# Mutations in a minibinder against a bacterial HEAT repeat protein

A tryptophan on a target helix offers its broad indole ring to the binder, in a site that mixes aromatic and charged side chains. The target is a bacterial HEAT repeat domain-containing protein, possibly a single domain of it.

Target sequence: MSNKFLIQALQEHNLPVWDKLHIVLDLAEKKDNEIYPIILDFIEQPEFKRCKGTLIYALENYPPEPLFEKAIDWLIHGEFEVAHGAFNIINKISKLSGDQVDNAYEIIKTFSTNHQNERWRTELLNDVLDMFE

Starting binder, 72 residues: MSEEERKALYLRFLKGPYERLLKGLARSGRSSKENLEAFKKAYEEGAQVIRKEGDPYKALDILRDAANKIAN

Computed backbone of the complex, before any changes:
Amino acid sequence: MSNKFLIQALQEHNLPVWDKLHIVLDLAEKKDNEIYPIILDFIEQPEFKRCKGTLIYALENYPPEPLFEKAIDWLIHGEFEVAHGAFNIINKISKLSGDQVDNAYEIIKTFSTNHQNERWRTELLNDVLDMFE
Amino acid sequence: MSEEERKALYLRFLKGPYERLLKGLARSGRSSKENLEAFKKAYEEGAQVIRKEGDPYKALDILRDAANKIAN
């Protein structure tokens, strides 16, 4: 079955969430370029709210650098699985610009100052800030 | 898709989060023997929910609630 047929099925059918995730994981494991923007779109849909961790895991098959800003957002706002998936993506990035680092540093520090975080999130955010130093 | 094939799919989608949450708990310094045993028990309970009831969302809730309890 061709990748194009599977992608068309995601767009043209009212498939159950679990059938969509099956297709997504299979195509992401093959590093299919057409599924990549679909994964990004699915992460934002309410239908996949309880499956964001699995979708973020699928993104680990792709270059991490374009995902940096999204991963900072997921790190801050995600539940435990999502936040740790975001950390995995950030940890794989080999090059960041000084502006990217400065902006991410400010976002994380502002969030930490304005919110009472669970201990695990405070620890995880500090680990990321340490990477920038 | 047969009921058995669908349950196998649900078990795969429980196992993924189980392994990722376990790795996250270890990274955060929460992998004591007591914690690991409690988390494994939650995974086994979730798997039984899938086998008996076919409910992957209830299974994931069991697993995630256990991870959150250990993490906090």

All structures and effects on binding described here come from computation, and none has been measured.

The binder initially engages mainly through helices 1 and 3, which meet target W18, R50, F80 and E81, among others. Each mutant is made from, and compared with, the best design so far, called the working design.

## F13I

Binder F13, in helix 1, lies against target W18, L21, H22, L25 and T54. It would seem that F13I leaves predicted affinity higher, and it is carried forward. Isoleucine keeps only W18 and H22, while binder L14 reaches target W18 and binder Y10 hydrogen-bonds to target D19. The smaller side chain may let the helix settle differently.

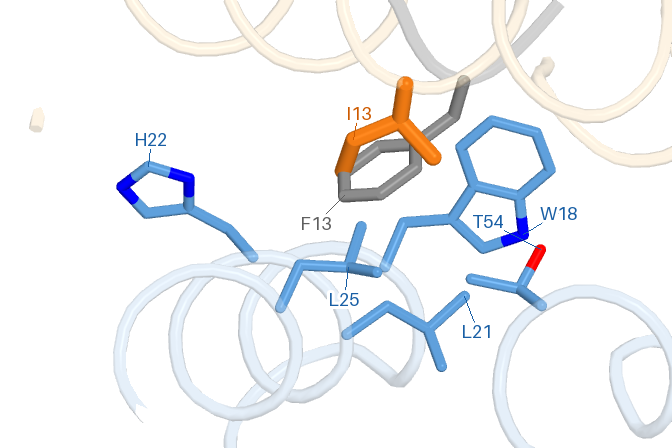
F13I beside target W18, L21, H22, L25 and T54, with the old side chain gray, the new one orange and target residues blue. In every panel, a dashed line is a polar contact in that particular model; some don't hold up in repeat predictions, and the text doesn't count them.

## Y10Q

Binder Y10, in helix 1, rests on target W18 and hydrogen-bonds to D19. Against the target, Y10Q makes for a far worse predicted binder and is dropped. Glutamine only grazes W18, and the pose shifts. This version of the interface may depend on tyrosine for its positioning.

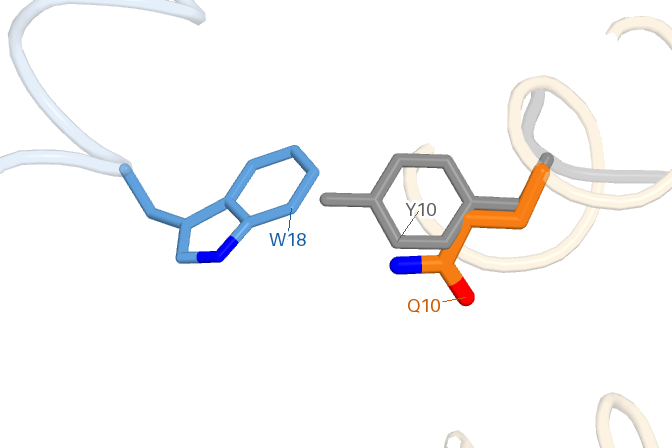
Y10Q near target W18, with the old binder superposed on the new pose.

## P17A and R64F

Binder P17, in helix 1, brushes target T54 and E81. Binder R64, in helix 3, pairs with target E79 and hydrogen-bonds to the backbone of target R50, close to its positive charge. The computed consequence for complex formation is a gain, and both mutations are kept. F64 lies against R50, while A17 hardly reaches E81. Relief of charge repulsion or removal of a helical proline could each contribute.

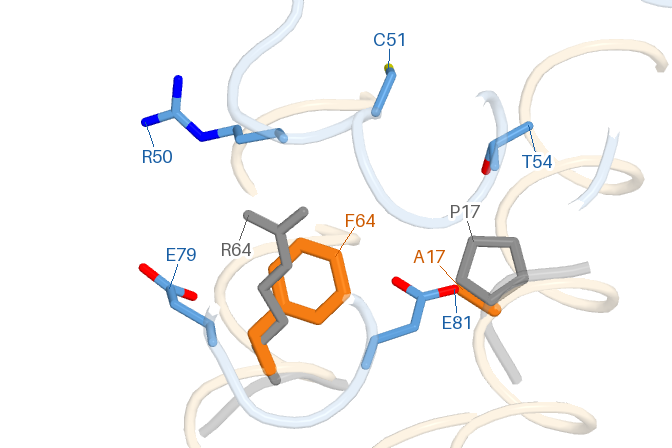
R64F and P17A with target R50, C51, T54, E79 and E81.

## L21E and L60D

Binder L21, in helix 1, contacts target F80 and E81; binder L60, in helix 3, skims target W18 and R50. L21E with L60D appears to lower predicted affinity, so both leucines stay. D60 forms a salt bridge with R50, but E21 loses F80 and sits beside the negative E81. That repulsion plausibly outweighs the new pairing.

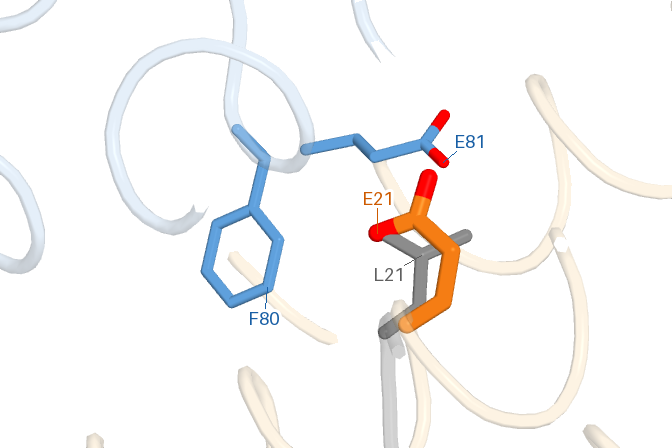
L21E beside target F80 and E81.

## Y10F and F64L

Binder Y10 touches target W18, and binder F64 touches target R50. Y10F with F64L makes for a far worse binder in the model and is set aside. F10 retains W18, L64 meets target E81 in place of R50, and binder R20 loses its hydrogen bond to target T54. Either the missing hydroxyl or the missing ring could be responsible.

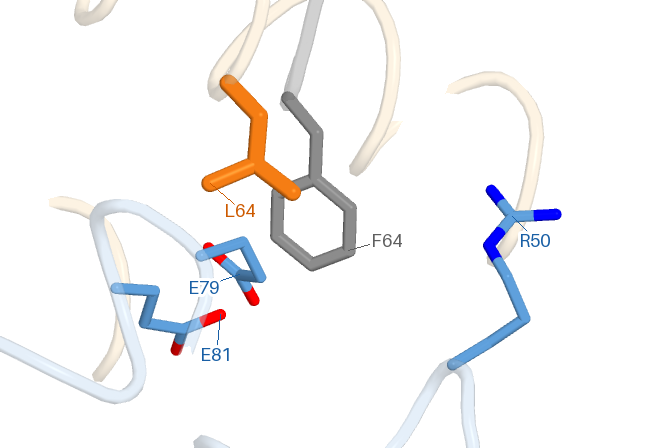
F64L among target R50, E79 and E81.

## Y10Q and G24A

Binder Y10 rests on target W18, while binder G24, further along helix 1, scarcely meets target F80 and H84. The predicted result for complex formation is a gain, and this mutant becomes the working design. Q10 keeps W18, and A24 fits against F80 and H84.

Alanine may fill a small gap and steady the helix, but its contribution is not isolated. The design has also changed at positions 17 and 64 since Y10Q alone fared so poorly, so the effect of glutamine probably depends on its surroundings.

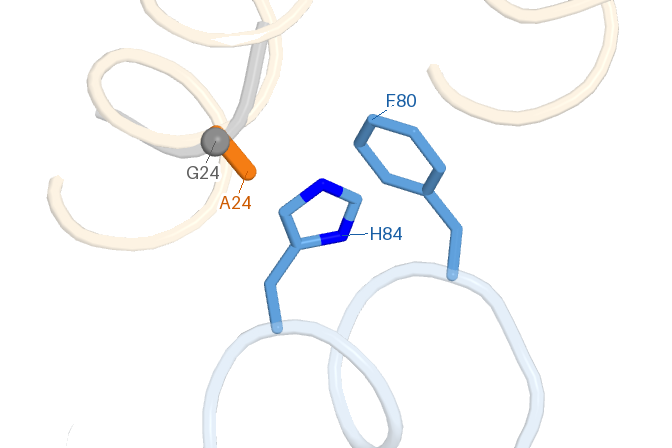
G24A beside target F80 and H84.

## R6K and A17R

In helix 1, binder R6 leans on target W18 and binder A17 grazes target E81. It would seem that R6K with A17R leaves predicted affinity lower, and neither is kept. K6 retains W18, and R17 bonds with E81 and the backbone of target R50. Binder M1 loses its backbone hydrogen bond to target D19, but the contacts do not clearly explain the decline.

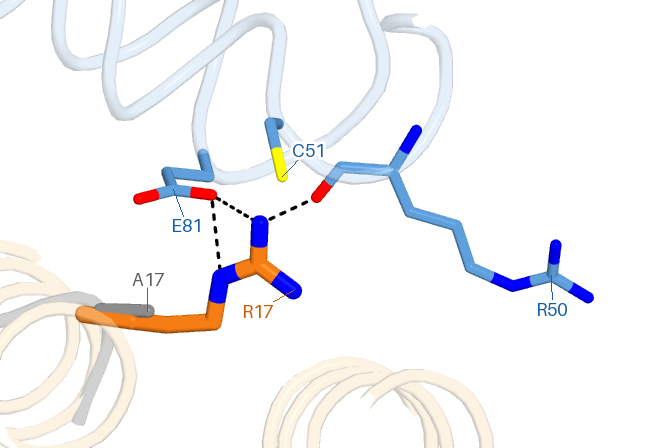
A17R with target R50, C51 and E81.

## L9F

Binder L9, in helix 1, touches target W18 and H22. L9F makes for an essentially unchanged binder by prediction, so leucine stays. The ring adds target L21 and L25, while binder I13 loses target L25 and T54. Packing seems merely to be redistributed between neighbors.

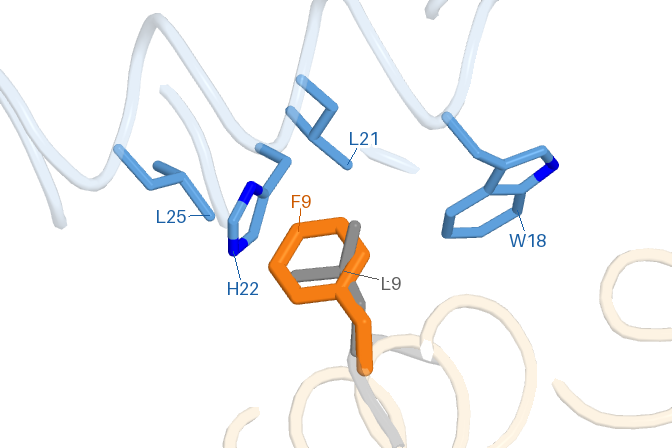
L9F among target W18, L21, H22 and L25.

## Q10L and A17S

Binder Q10 contacts target W18, and binder A17 lies at the edge of target E81. The modelled consequence of Q10L with A17S is a loss in binding, and the working design stands. L10 still meets W18 and S17 hydrogen-bonds to E81, while binder R6 trades W18 for target D19. These exchanges reveal no clear cause.

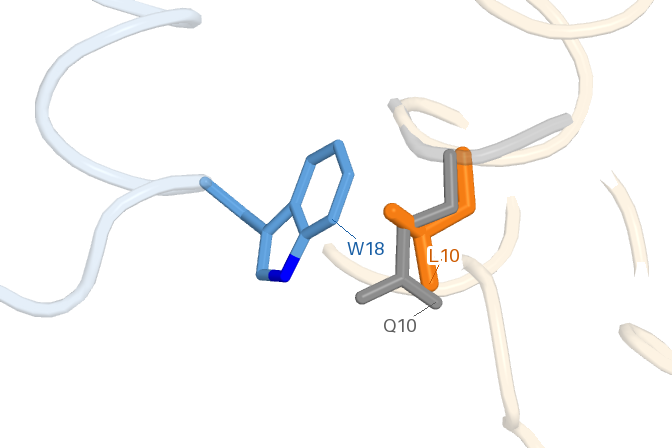
Q10L beside target W18.

## L21Y

Binder L21 sits against target F80 and E81. L21Y appears to leave predicted affinity lower and is not retained. Tyrosine keeps both contacts and adds a hydrogen bond to target E79. The contacts do not account for the result, though the larger, stiffer side chain may fit less comfortably.

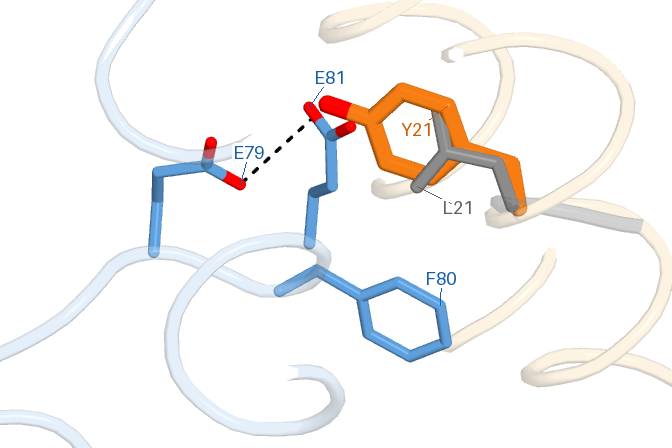
L21Y with target E79, F80 and E81.

## A17G and R20E

Binder A17 brushes target E81. Binder R20, one turn along, forms a salt bridge with E81, hydrogen-bonds to target T54 and lies on target Y57. A17G with R20E makes for a far worse predicted binder and is discarded. G17 has no stable contact, and E20 exchanges all three partners for a hydrogen bond to target N88. Charge reversal near E81 is a likely cause, although glycine may also loosen the helix.

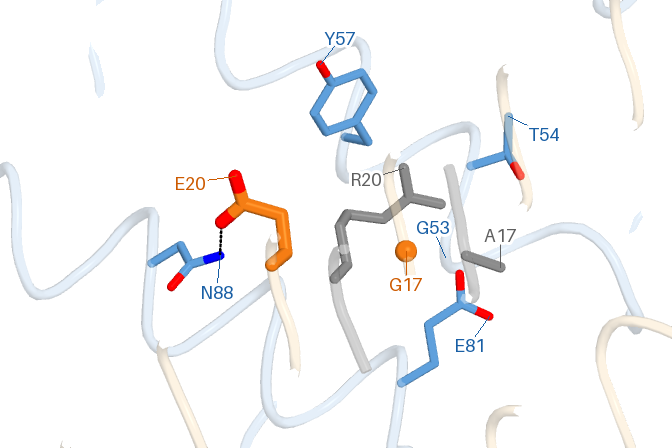
R20E and A17G with target G53, T54, Y57, E81 and N88.

## R30N and F64T

Binder R30, in a loop, touches target W120 and pairs with target E123; binder F64 rests on target R50. For complex formation, R30N with F64T brings a computed loss, and neither is adopted. N30 holds no steady contact, and T64 only grazes target E81. As in the F64L mutant, binder R20 loses its hydrogen bond to target T54, suggesting, without proving, that the ring helps seat the binder.

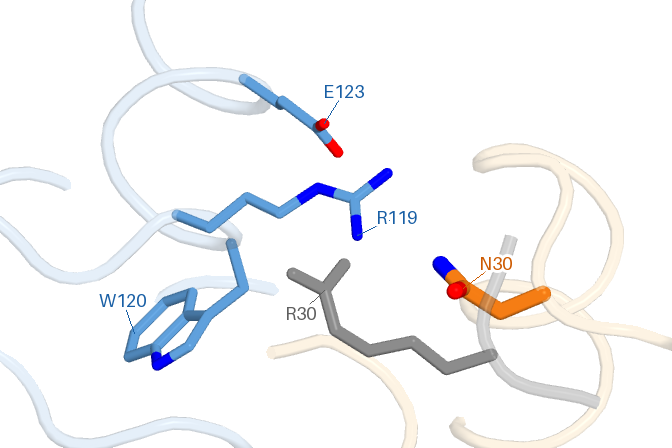
R30N near target R119, W120 and E123.

## R20K and R30N

Binder R20 engages target T54, Y57 and E81, and binder R30 engages target W120 and E123. It would seem that R20K with R30N leaves predicted affinity far lower, so both arginines stay. K20 keeps only target Y57, and N30 hardly reaches target R119. Charge alone may be insufficient at position 20, where arginine's branched end can bridge two partners, although R30N may share the blame.

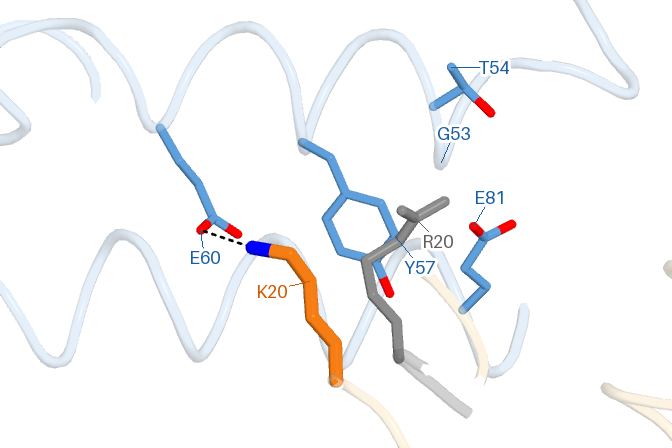
R20K with target G53, T54, Y57, E60 and E81.

## S28E and R30K

Binder S28, late in helix 1, skims target F80 and E123, while binder R30 meets target W120 and E123. S28E with R30K makes for about the same predicted binding, and the working design stands. E28 contacts target F80, H84 and W120 and hydrogen-bonds to H84, while K30 disengages. The new contacts may be offset by repulsion between E28 and target E123.

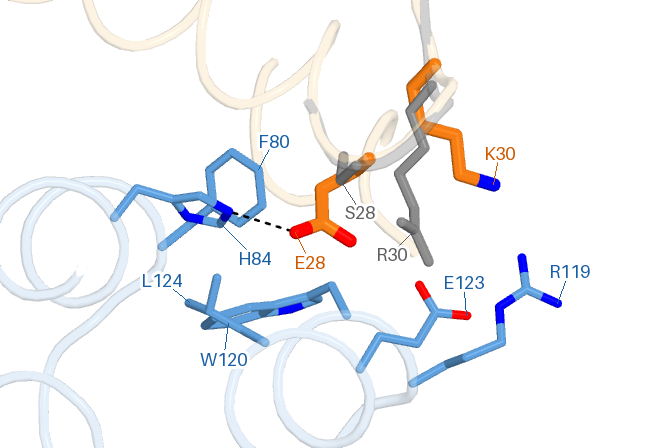
S28E and R30K among target F80, H84, R119, W120, E123 and L124.

## A24Q and P56N

Binder A24 fits against target F80 and H84, and binder P56, in helix 3, against target W18. The computed consequence of A24Q with P56N is a large loss in binding, and both are dropped. N56 retains W18. Q24 leaves F80 and hydrogen-bonds to target N88, while binder R20 loses its bond to target T54. Glutamine may be too bulky here, or the proline may matter for the shape of helix 3.

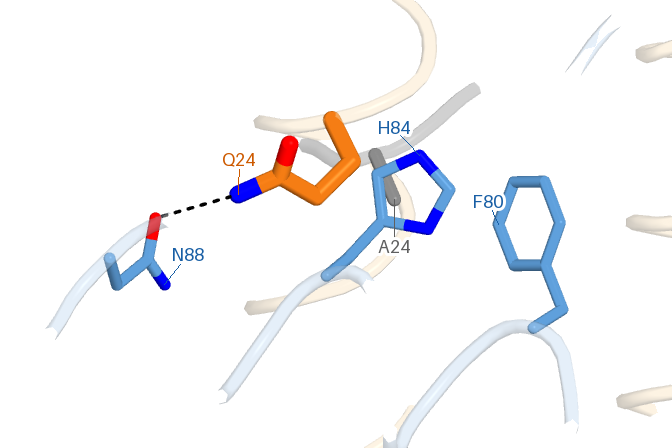
A24Q beside target F80, H84 and N88.

## A8K and A24G

Binder A8, in helix 1, has no stable target contact, whereas binder A24 touches target F80 and H84. A8K with A24G seems to leave predicted affinity about where it was, and neither is carried forward. K8 stays unengaged, and G24 only brushes the two rings. Unless lysine compensates, the methyl group of A24 contributes little, which cautions against crediting it for the earlier gain.

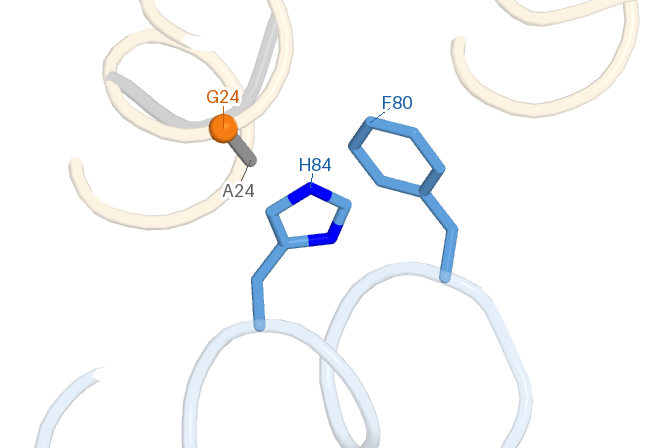
A24G beside target F80 and H84.

## R30K

Binder R30 lies on target W120 and forms a salt bridge with target E123. Alone, R30K makes for a practically unchanged binder in the model, and arginine stays. Lysine holds neither partner, so these loop contacts appear dispensable, perhaps because water competes for an exposed ion pair.

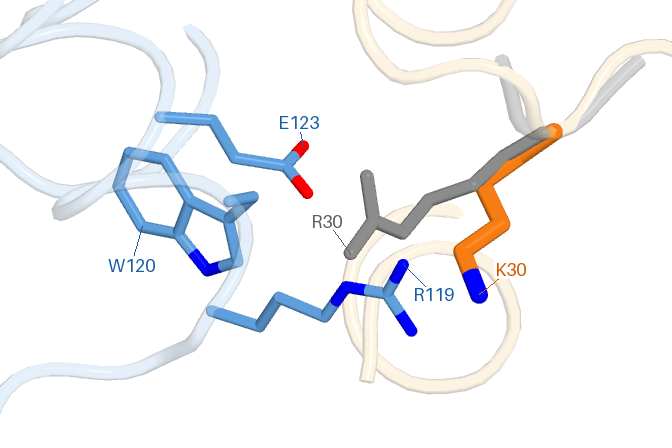
R30K near target R119, W120 and E123.

## M1I and R27G

Binder M1, at the N terminus, touches target D19 and H22, with a backbone hydrogen bond to D19. Binder R27, in helix 1, lies on target F87 and pairs with target D127. The predicted effect of M1I with R27G on complex formation is a loss, and neither is kept. I1 retains only H22, and G27 has no lasting contact. Either set of lost interactions could explain the decline.

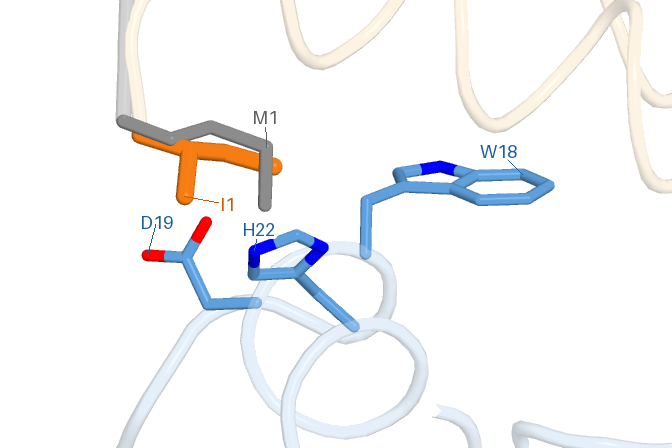
M1I with target W18, D19 and H22.

## R6Q and D61K

Binder R6 touches target W18, and binder D61, in helix 3, forms a salt bridge with target R50. It would seem that R6Q with D61K leaves predicted affinity lower, and the working design stands. Q6 keeps W18, but K61 scarcely reaches R50. Replacing an attractive charge with a repulsive one is the likelier cause, though it is not tested alone.

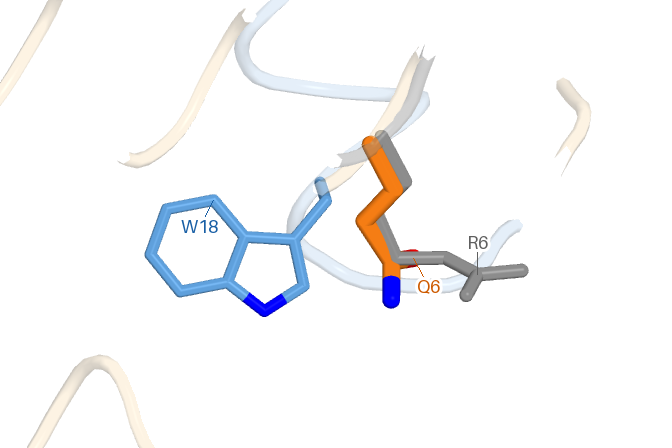
R6Q beside target W18.

## The final design and what the target favors

The best design overall carries Y10Q, F13I, P17A, G24A and R64F. It is predicted to bind far better than the start, with a confidently modelled interface.

Final sequence: MSEEERKALQLRILKGAYERLLKALARSGRSSKENLEAFKKAYEEGAQVIRKEGDPYKALDILFDAANKIAN

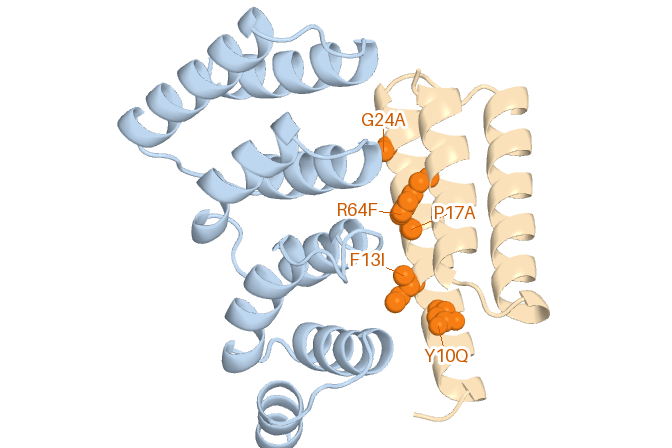
The final complex, with the target pale blue, the binder pale orange and side chains that differ from the start as orange spheres.

The predictions favor a binder that surrounds target W18, here with binder R6, L9, Q10, I13, P56 and Y57. Isoleucine is preferred to phenylalanine at position 13, the only gain traced to a single mutation, while the choice at position 10 depends on context.

Further along helix 1, they favor arginine at binder position 20 to join target T54, Y57 and E81, leucine at 21 against target F80, and a small residue at 24. Binder R27 adds a pairing with target D127. In helix 3, phenylalanine at 64 and aspartate at 61 appear to suit target R50. Most of these preferences are inferred from paired mutations.

The predictions argue against reversing the charge at binder positions 20 or 61, placing an acid or tyrosine at 21, or putting a long side chain at 17 or 24. Phenylalanine at 9 and lysine at 30 are tolerated without benefit, and extra contacts alone do not reliably improve predicted binding.